Nanobody replacements against a plasmid maintenance system killer protein

The target is the plasmid maintenance system killer protein from Dehalococcoidia bacterium: MAIRTWGPYVGRRYIERVNILMQVRDFDELADIPPLCFHPLTGDRAGQYAIRLTGQVRLVFALTGPNAVTVEEVVDYHG

The starting nanobody, numbered sequentially like the target: QVQLQESGGGLVQAGGSLRLSCAASGSTSSIKTMGWYRQAPGKEREFVAGIVNNVVYYYADSVKGRFTISRDNAKNTVYLQMNSLKPEDTAVYYCAVDEEVFFPEGFEDPDSWSYWGQGTQVTVSS

All structures and outcomes here come from computed predictions, not from measurements.

1. Problem: How does the starting binder fare with V56A in CDR2 and S112T in CDR3? Solution: Predicted binding is weaker, and the starting design remains the incumbent. Binder V56 originally rests against target V69, while S112 hydrogen-bonds to the backbone of target M1. The mutant has no reliable placement. Alanine may leave a hydrophobic gap, but either replacement could be responsible.

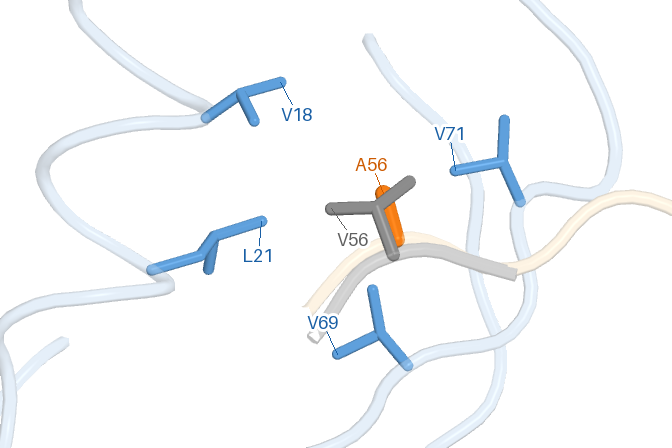
V56A near target V18, L21, V69 and V71, with the old side chain gray, the new one orange and target residues blue. In every panel, a dashed line is a polar contact in that particular model; the text goes by what most predictions agree on, which may be fewer bonds.

2. Problem: What follows from V101I, F102M and F103M in CDR3? Solution: The trio is predicted to be advantageous and becomes the incumbent. Binder I101 touches target I15 and V18, where valine touched Y14 and V18. M102 preserves the backbone hydrogen bond to target Y14. M103 retains target W6, G11 and Y14 but gives up A2, V10 and V74. Flexible methionines and a longer aliphatic group may fit these helices better, though no single replacement can be credited.

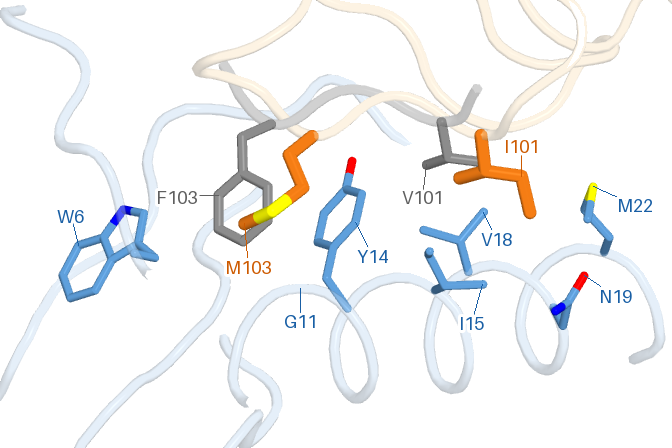
F103M and V101I among target W6, G11, Y14, I15 and V18.

3. Problem: What happens when CDR2 takes V52A, Y57L and Y59L? Solution: The mutant has weaker predicted binding, so the incumbent stays. Binder Y57 lay along target A68, V69 and T70, pairing its backbone with V69 and V71. L57 instead meets target V18, and N54 replaces V55 as a backbone partner of target V69. Binder L59 loses target T70, while position 52 remains marginal. The disrupted strand pairing plausibly explains the cost.

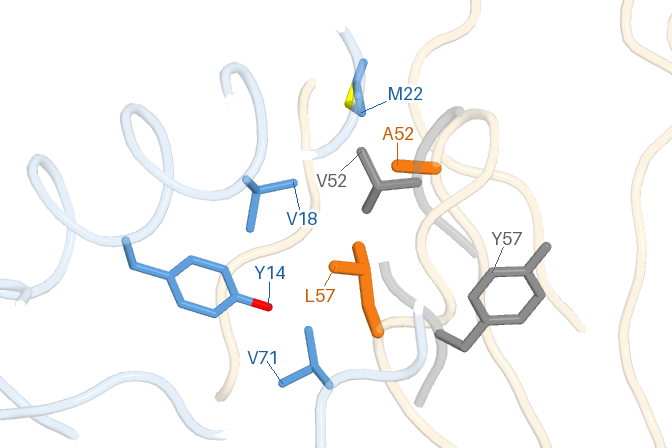
Y57L and V52A near target Y14, V18, M22 and V71, with the old binder laid onto the new pose.

4. Problem: How does Y57D alone compare in CDR2? Solution: It is predicted to be tolerated, with little change, and is not adopted. Binder D57 keeps both backbone links to target V69 and V71. It gives up packing against target A68 and V69, but still touches T70 and now hydrogen-bonds to it. The ring seems dispensable when the strands stay paired.

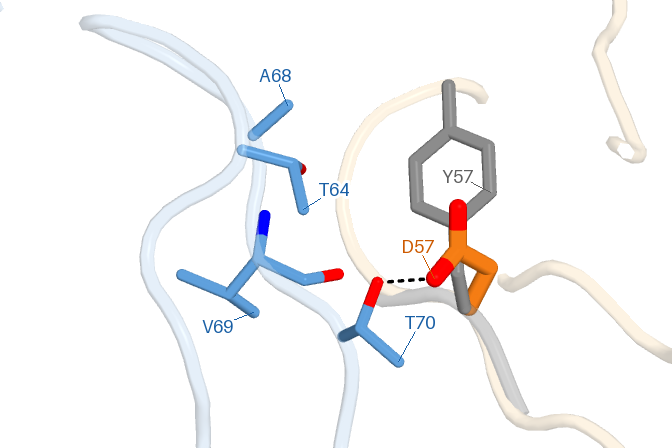
Y57D beside target T64, A68, V69 and T70.

5. Problem: What does Y59G do at the end of CDR2? Solution: Predicted binding is much weaker, and the incumbent stands. Binder Y59 leaned on target T70, and without it no dependable pose emerges. Glycine removes that surface and may also loosen the binder strand that pairs with the target.

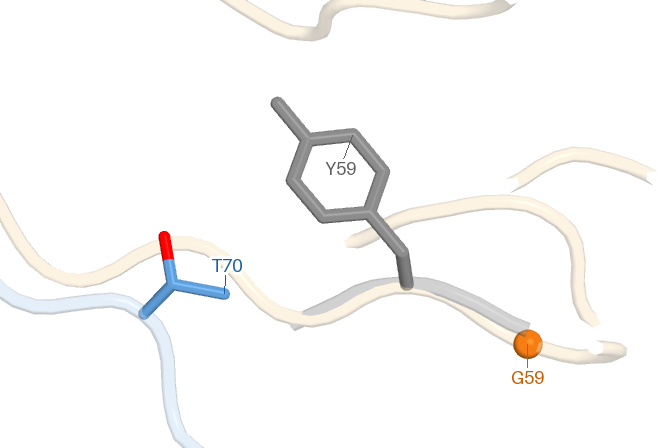
Y59G near target T70, with the mutant laid onto the earlier pose.

6. Problem: What comes of two aromatic replacements, V56F in CDR2 and I101Y in CDR3? Solution: Together they are predicted to be severely damaging and are discarded. Binder V56 sat against target V18 and V69, and I101 against I15 and V18. The mutant's placement is uncertain. Two rings may overcrowd the area around target V18, although their effects cannot be separated.

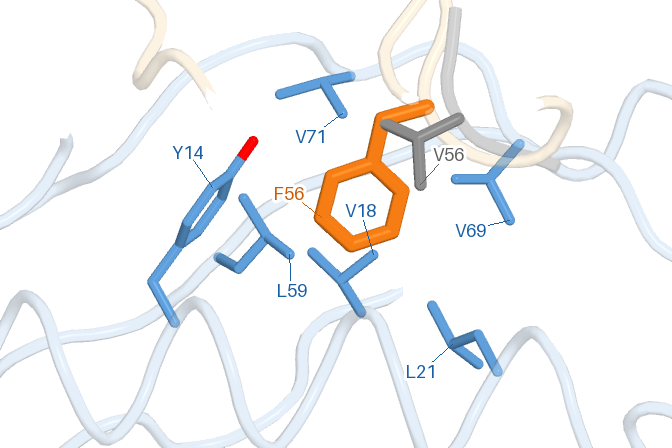
V56F among target Y14, V18, L21, L59, V69 and V71.

7. Problem: How does CDR2 respond to V55P? Solution: Predicted binding weakens, leaving the incumbent in place. Binder P55 keeps valine's backbone bond to target V69 and its contact with M22, but trades L21 for N67 and A68. Binder V56 and Y57 both stop packing against target V69, and Y57 also loses T70. Proline's constrained backbone may unsettle its neighbours, outweighing a few gains elsewhere.

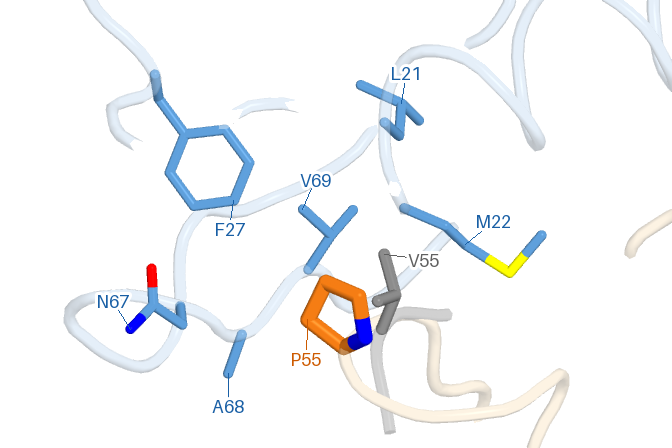
V55P near target L21, M22, F27, N67, A68 and V69.

8. Problem: What is the effect of V56W in CDR2 with P104V and E105S in CDR3? Solution: The incumbent stays, as predicted binding is far weaker. Previously, binder V56 touched target V18 and V69, and P104 touched Y14, V71 and V74. Binder E105 lay along target I3, R4 and T5, hydrogen-bonding to the W6 backbone. No trustworthy pose remains. Tryptophan's bulk, the loss of proline's rigidity and the shorter serine are all possible causes.

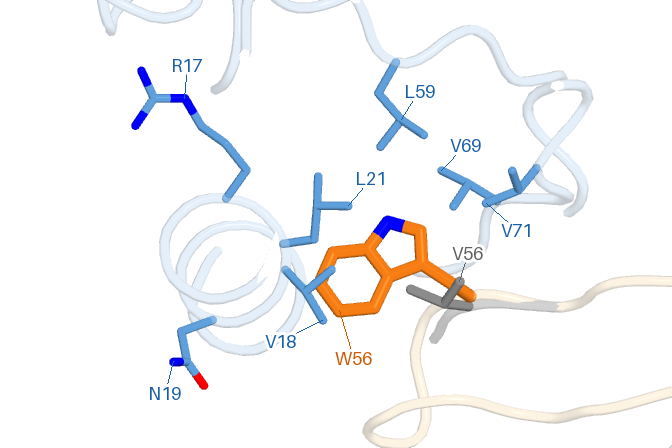
V56W near target V18, L21, V69 and V71, with the mutant laid onto the earlier pose.

9. Problem: What about Y59Q in CDR2 with M102V and E105L in CDR3? Solution: This set is predicted to be highly damaging and is dropped. The mutant cannot be placed with confidence, so the fate of the binder's M102 backbone bond to target Y14 is unknown. Leucine removes the polar side chain beside target R4 and W6, and glutamine removes the ring against T70. Given Y59G, losing that ring is one reasonable suspect.

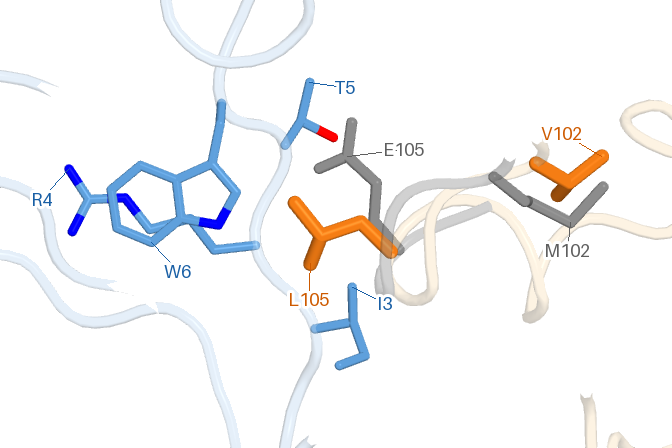
E105L and M102V with target I3, R4, T5 and W6, the mutant laid onto the earlier pose.

10. Problem: How do N53G and Y58R affect CDR2? Solution: Predicted binding is stronger, and this mutant becomes the incumbent. Binder R58 keeps tyrosine's packing against target V71 and adds hydrogen bonds to the backbone of V71 and E72. G53 only grazes target M22, which asparagine packed against. Binder V56 exchanges target V18 for V71, and Y59 slips off T70. Arginine's long, hydrogen-donating side chain plausibly suits this strand, but glycine may contribute too.

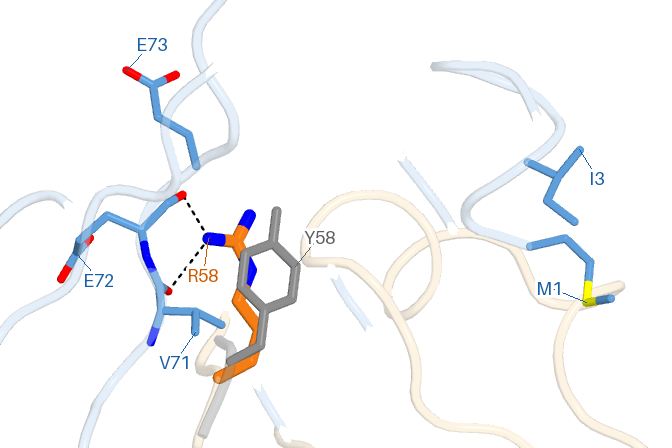
Y58R near target M1, I3, V71, E72 and E73.

11. Problem: Where do V55A in CDR2 and E100Q and I101F in CDR3 lead? Solution: They lead to much weaker predicted binding and are not kept. Binder A55 retains target M22 and the backbone bond to V69, but loses L21 and F27. F101 keeps target I15 and V18 while exchanging Y14 for N19 and M22. Position 100 has no lasting contact in either form. A thinner hydrophobic patch or a poorly fitting ring could explain the loss.

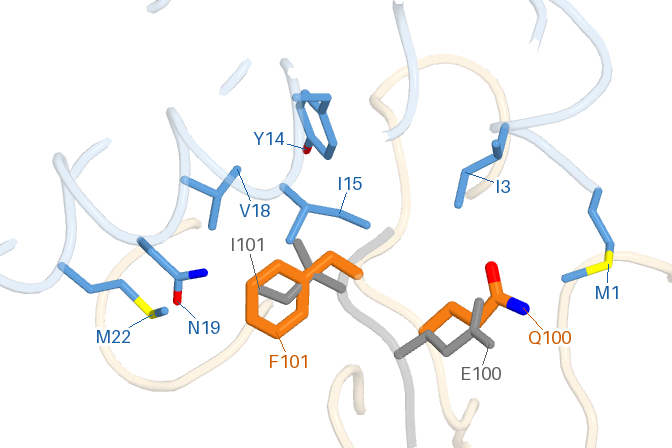
I101F and E100Q with target Y14, I15, V18, N19 and M22.

12. Problem: What results from V55Y and R58Y in CDR2 with G106N in CDR3? Solution: The combination is predicted to be strongly damaging, so the incumbent holds. Binder Y55 keeps target M22 and the V69 backbone bond, but leaves L21 and F27 for N67. Y58 touches target V71 and E72 without arginine's hydrogen bonds. Both losses may matter. Position 106 makes no stable contact either way, though replacing glycine could alter the loop.

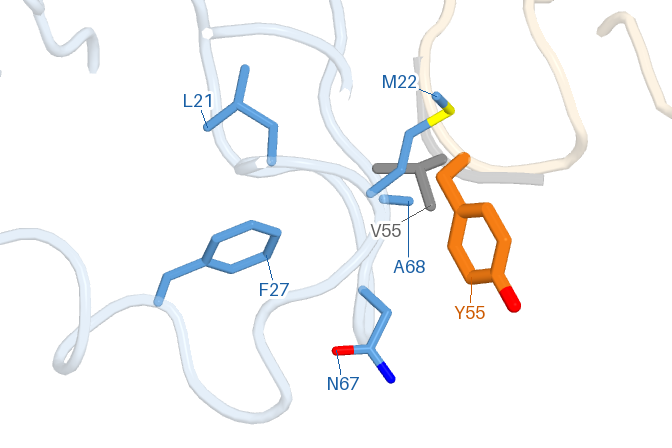
V55Y beside target L21, M22, F27, N67 and A68.

13. Problem: How does Y57Q in CDR2 compare with the incumbent? Solution: It is predicted to be advantageous and takes over. Binder Q57 gives up the ring's packing against target A68, V69 and T70, keeps the backbone pairing with V69 and V71, and hydrogen-bonds to T64. Binder V56 gains target V18 and L21, while V55 loses L21. Glutamine's reach, greater than aspartate's, may help, as may the closer packing of V56.

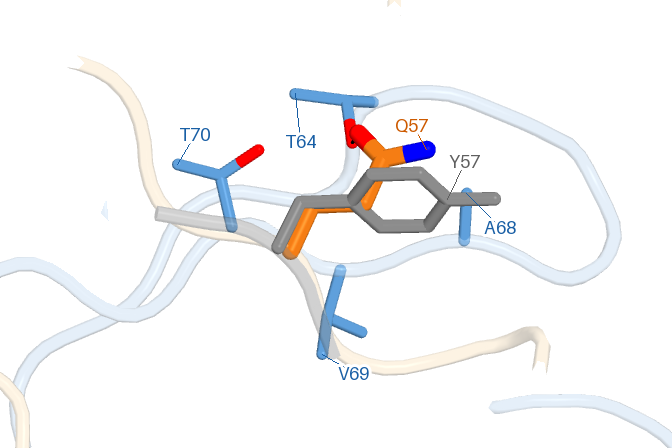
Y57Q beside target T64, A68, V69 and T70.

14. Problem: What does Y59L do on its own in CDR2? Solution: Predicted binding is weaker, and tyrosine is retained. Binder Y59 is back against target T70 in the incumbent, whereas leucine only brushes it. The bond from binder Q57 to target T64 also disappears. A broad ring appears to support this strand better than a smaller hydrophobic group.

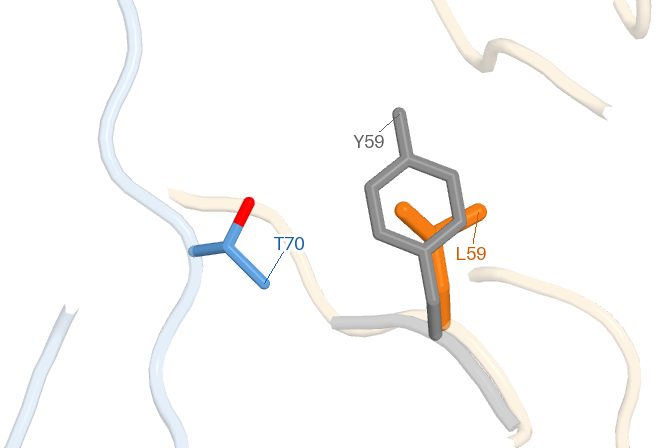
Y59L beside target T70.

15. Problem: What changes with F107D in CDR3? Solution: Predicted binding is about the same, and the incumbent stays. Binder F107 only skims target V71, and aspartate makes no persistent contact, suggesting a peripheral position. Elsewhere, binder Q57 loses its bond to target T64 and R58 its bond to V71, while E105 gains one to the R4 backbone. Neither lost bond seems indispensable.

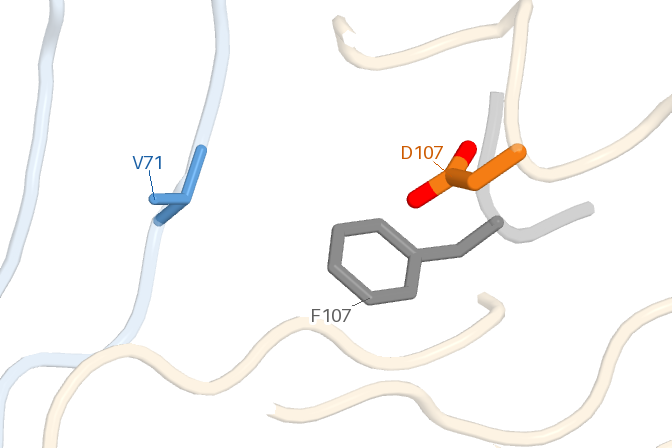
F107D near target V71.

16. Problem: How does the binder take R58G in CDR2? Solution: The replacement is predicted to be very damaging and is rejected. Binder G58 loses arginine's packing and hydrogen bonds at target V71 and E72, merely grazing M1. The pose moves: binder N54 displaces V55 as the backbone partner of target V69, and V56 leaves V18 and L21. A substantial side chain here probably helps hold the strands in register.

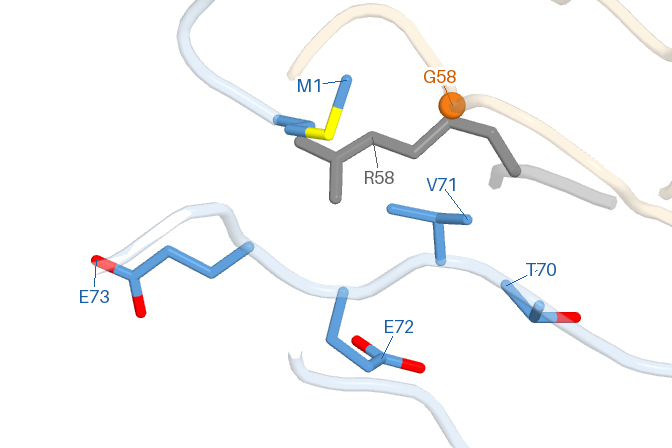
R58G near target M1, T70, V71, E72 and E73.

The best design overall is mutant 13, carrying N53G, Y57Q, Y58R, V101I, F102M and F103M. Its modelled interface is confident, and its predicted binding is much stronger than that of the starting design: QVQLQESGGGLVQAGGSLRLSCAASGSTSSIKTMGWYRQAPGKEREFVAGIVGNVVQRYADSVKGRFTISRDNAKNTVYLQMNSLKPEDTAVYYCAVDEEIMMPEGFEDPDSWSYWGQGTQVTVSS

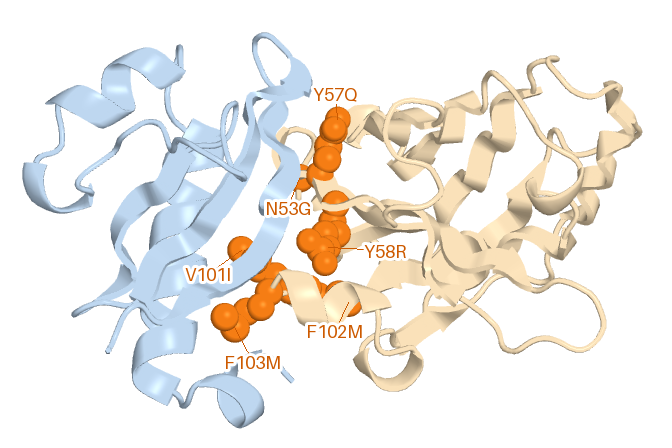
The final complex, with the target pale blue, the binder pale orange and side chains that differ from the start as orange spheres.

The predictions favor a CDR2 strand whose backbone at 55 and 57 pairs with target V69 and V71. Valines at binder 55 and 56 suit the hydrophobic patch of target V18, L21, M22 and F27. Position 57 does best with glutamine reaching toward target T64, 58 with arginine along V71 and E72, and 59 with tyrosine against T70. Framework K64 adds a salt bridge to target E72.

In CDR3, the models favor aliphatic or flexible hydrophobic residues at 101 to 103, with I101 and M103 covering target W6, Y14, I15 and V18 and the M102 backbone bonding to Y14. Binder P104 bridges target Y14 and V71 through V74, and E105 hydrogen-bonds to W6.

The predictions argue against proline at 55, glycine at 58 or 59, leucine at 59, and shifts in strand pairing. Alanine at 55 or 56 and aromatic rings at 55, 56 or 101 also look unfavorable, though they appear only alongside other replacements.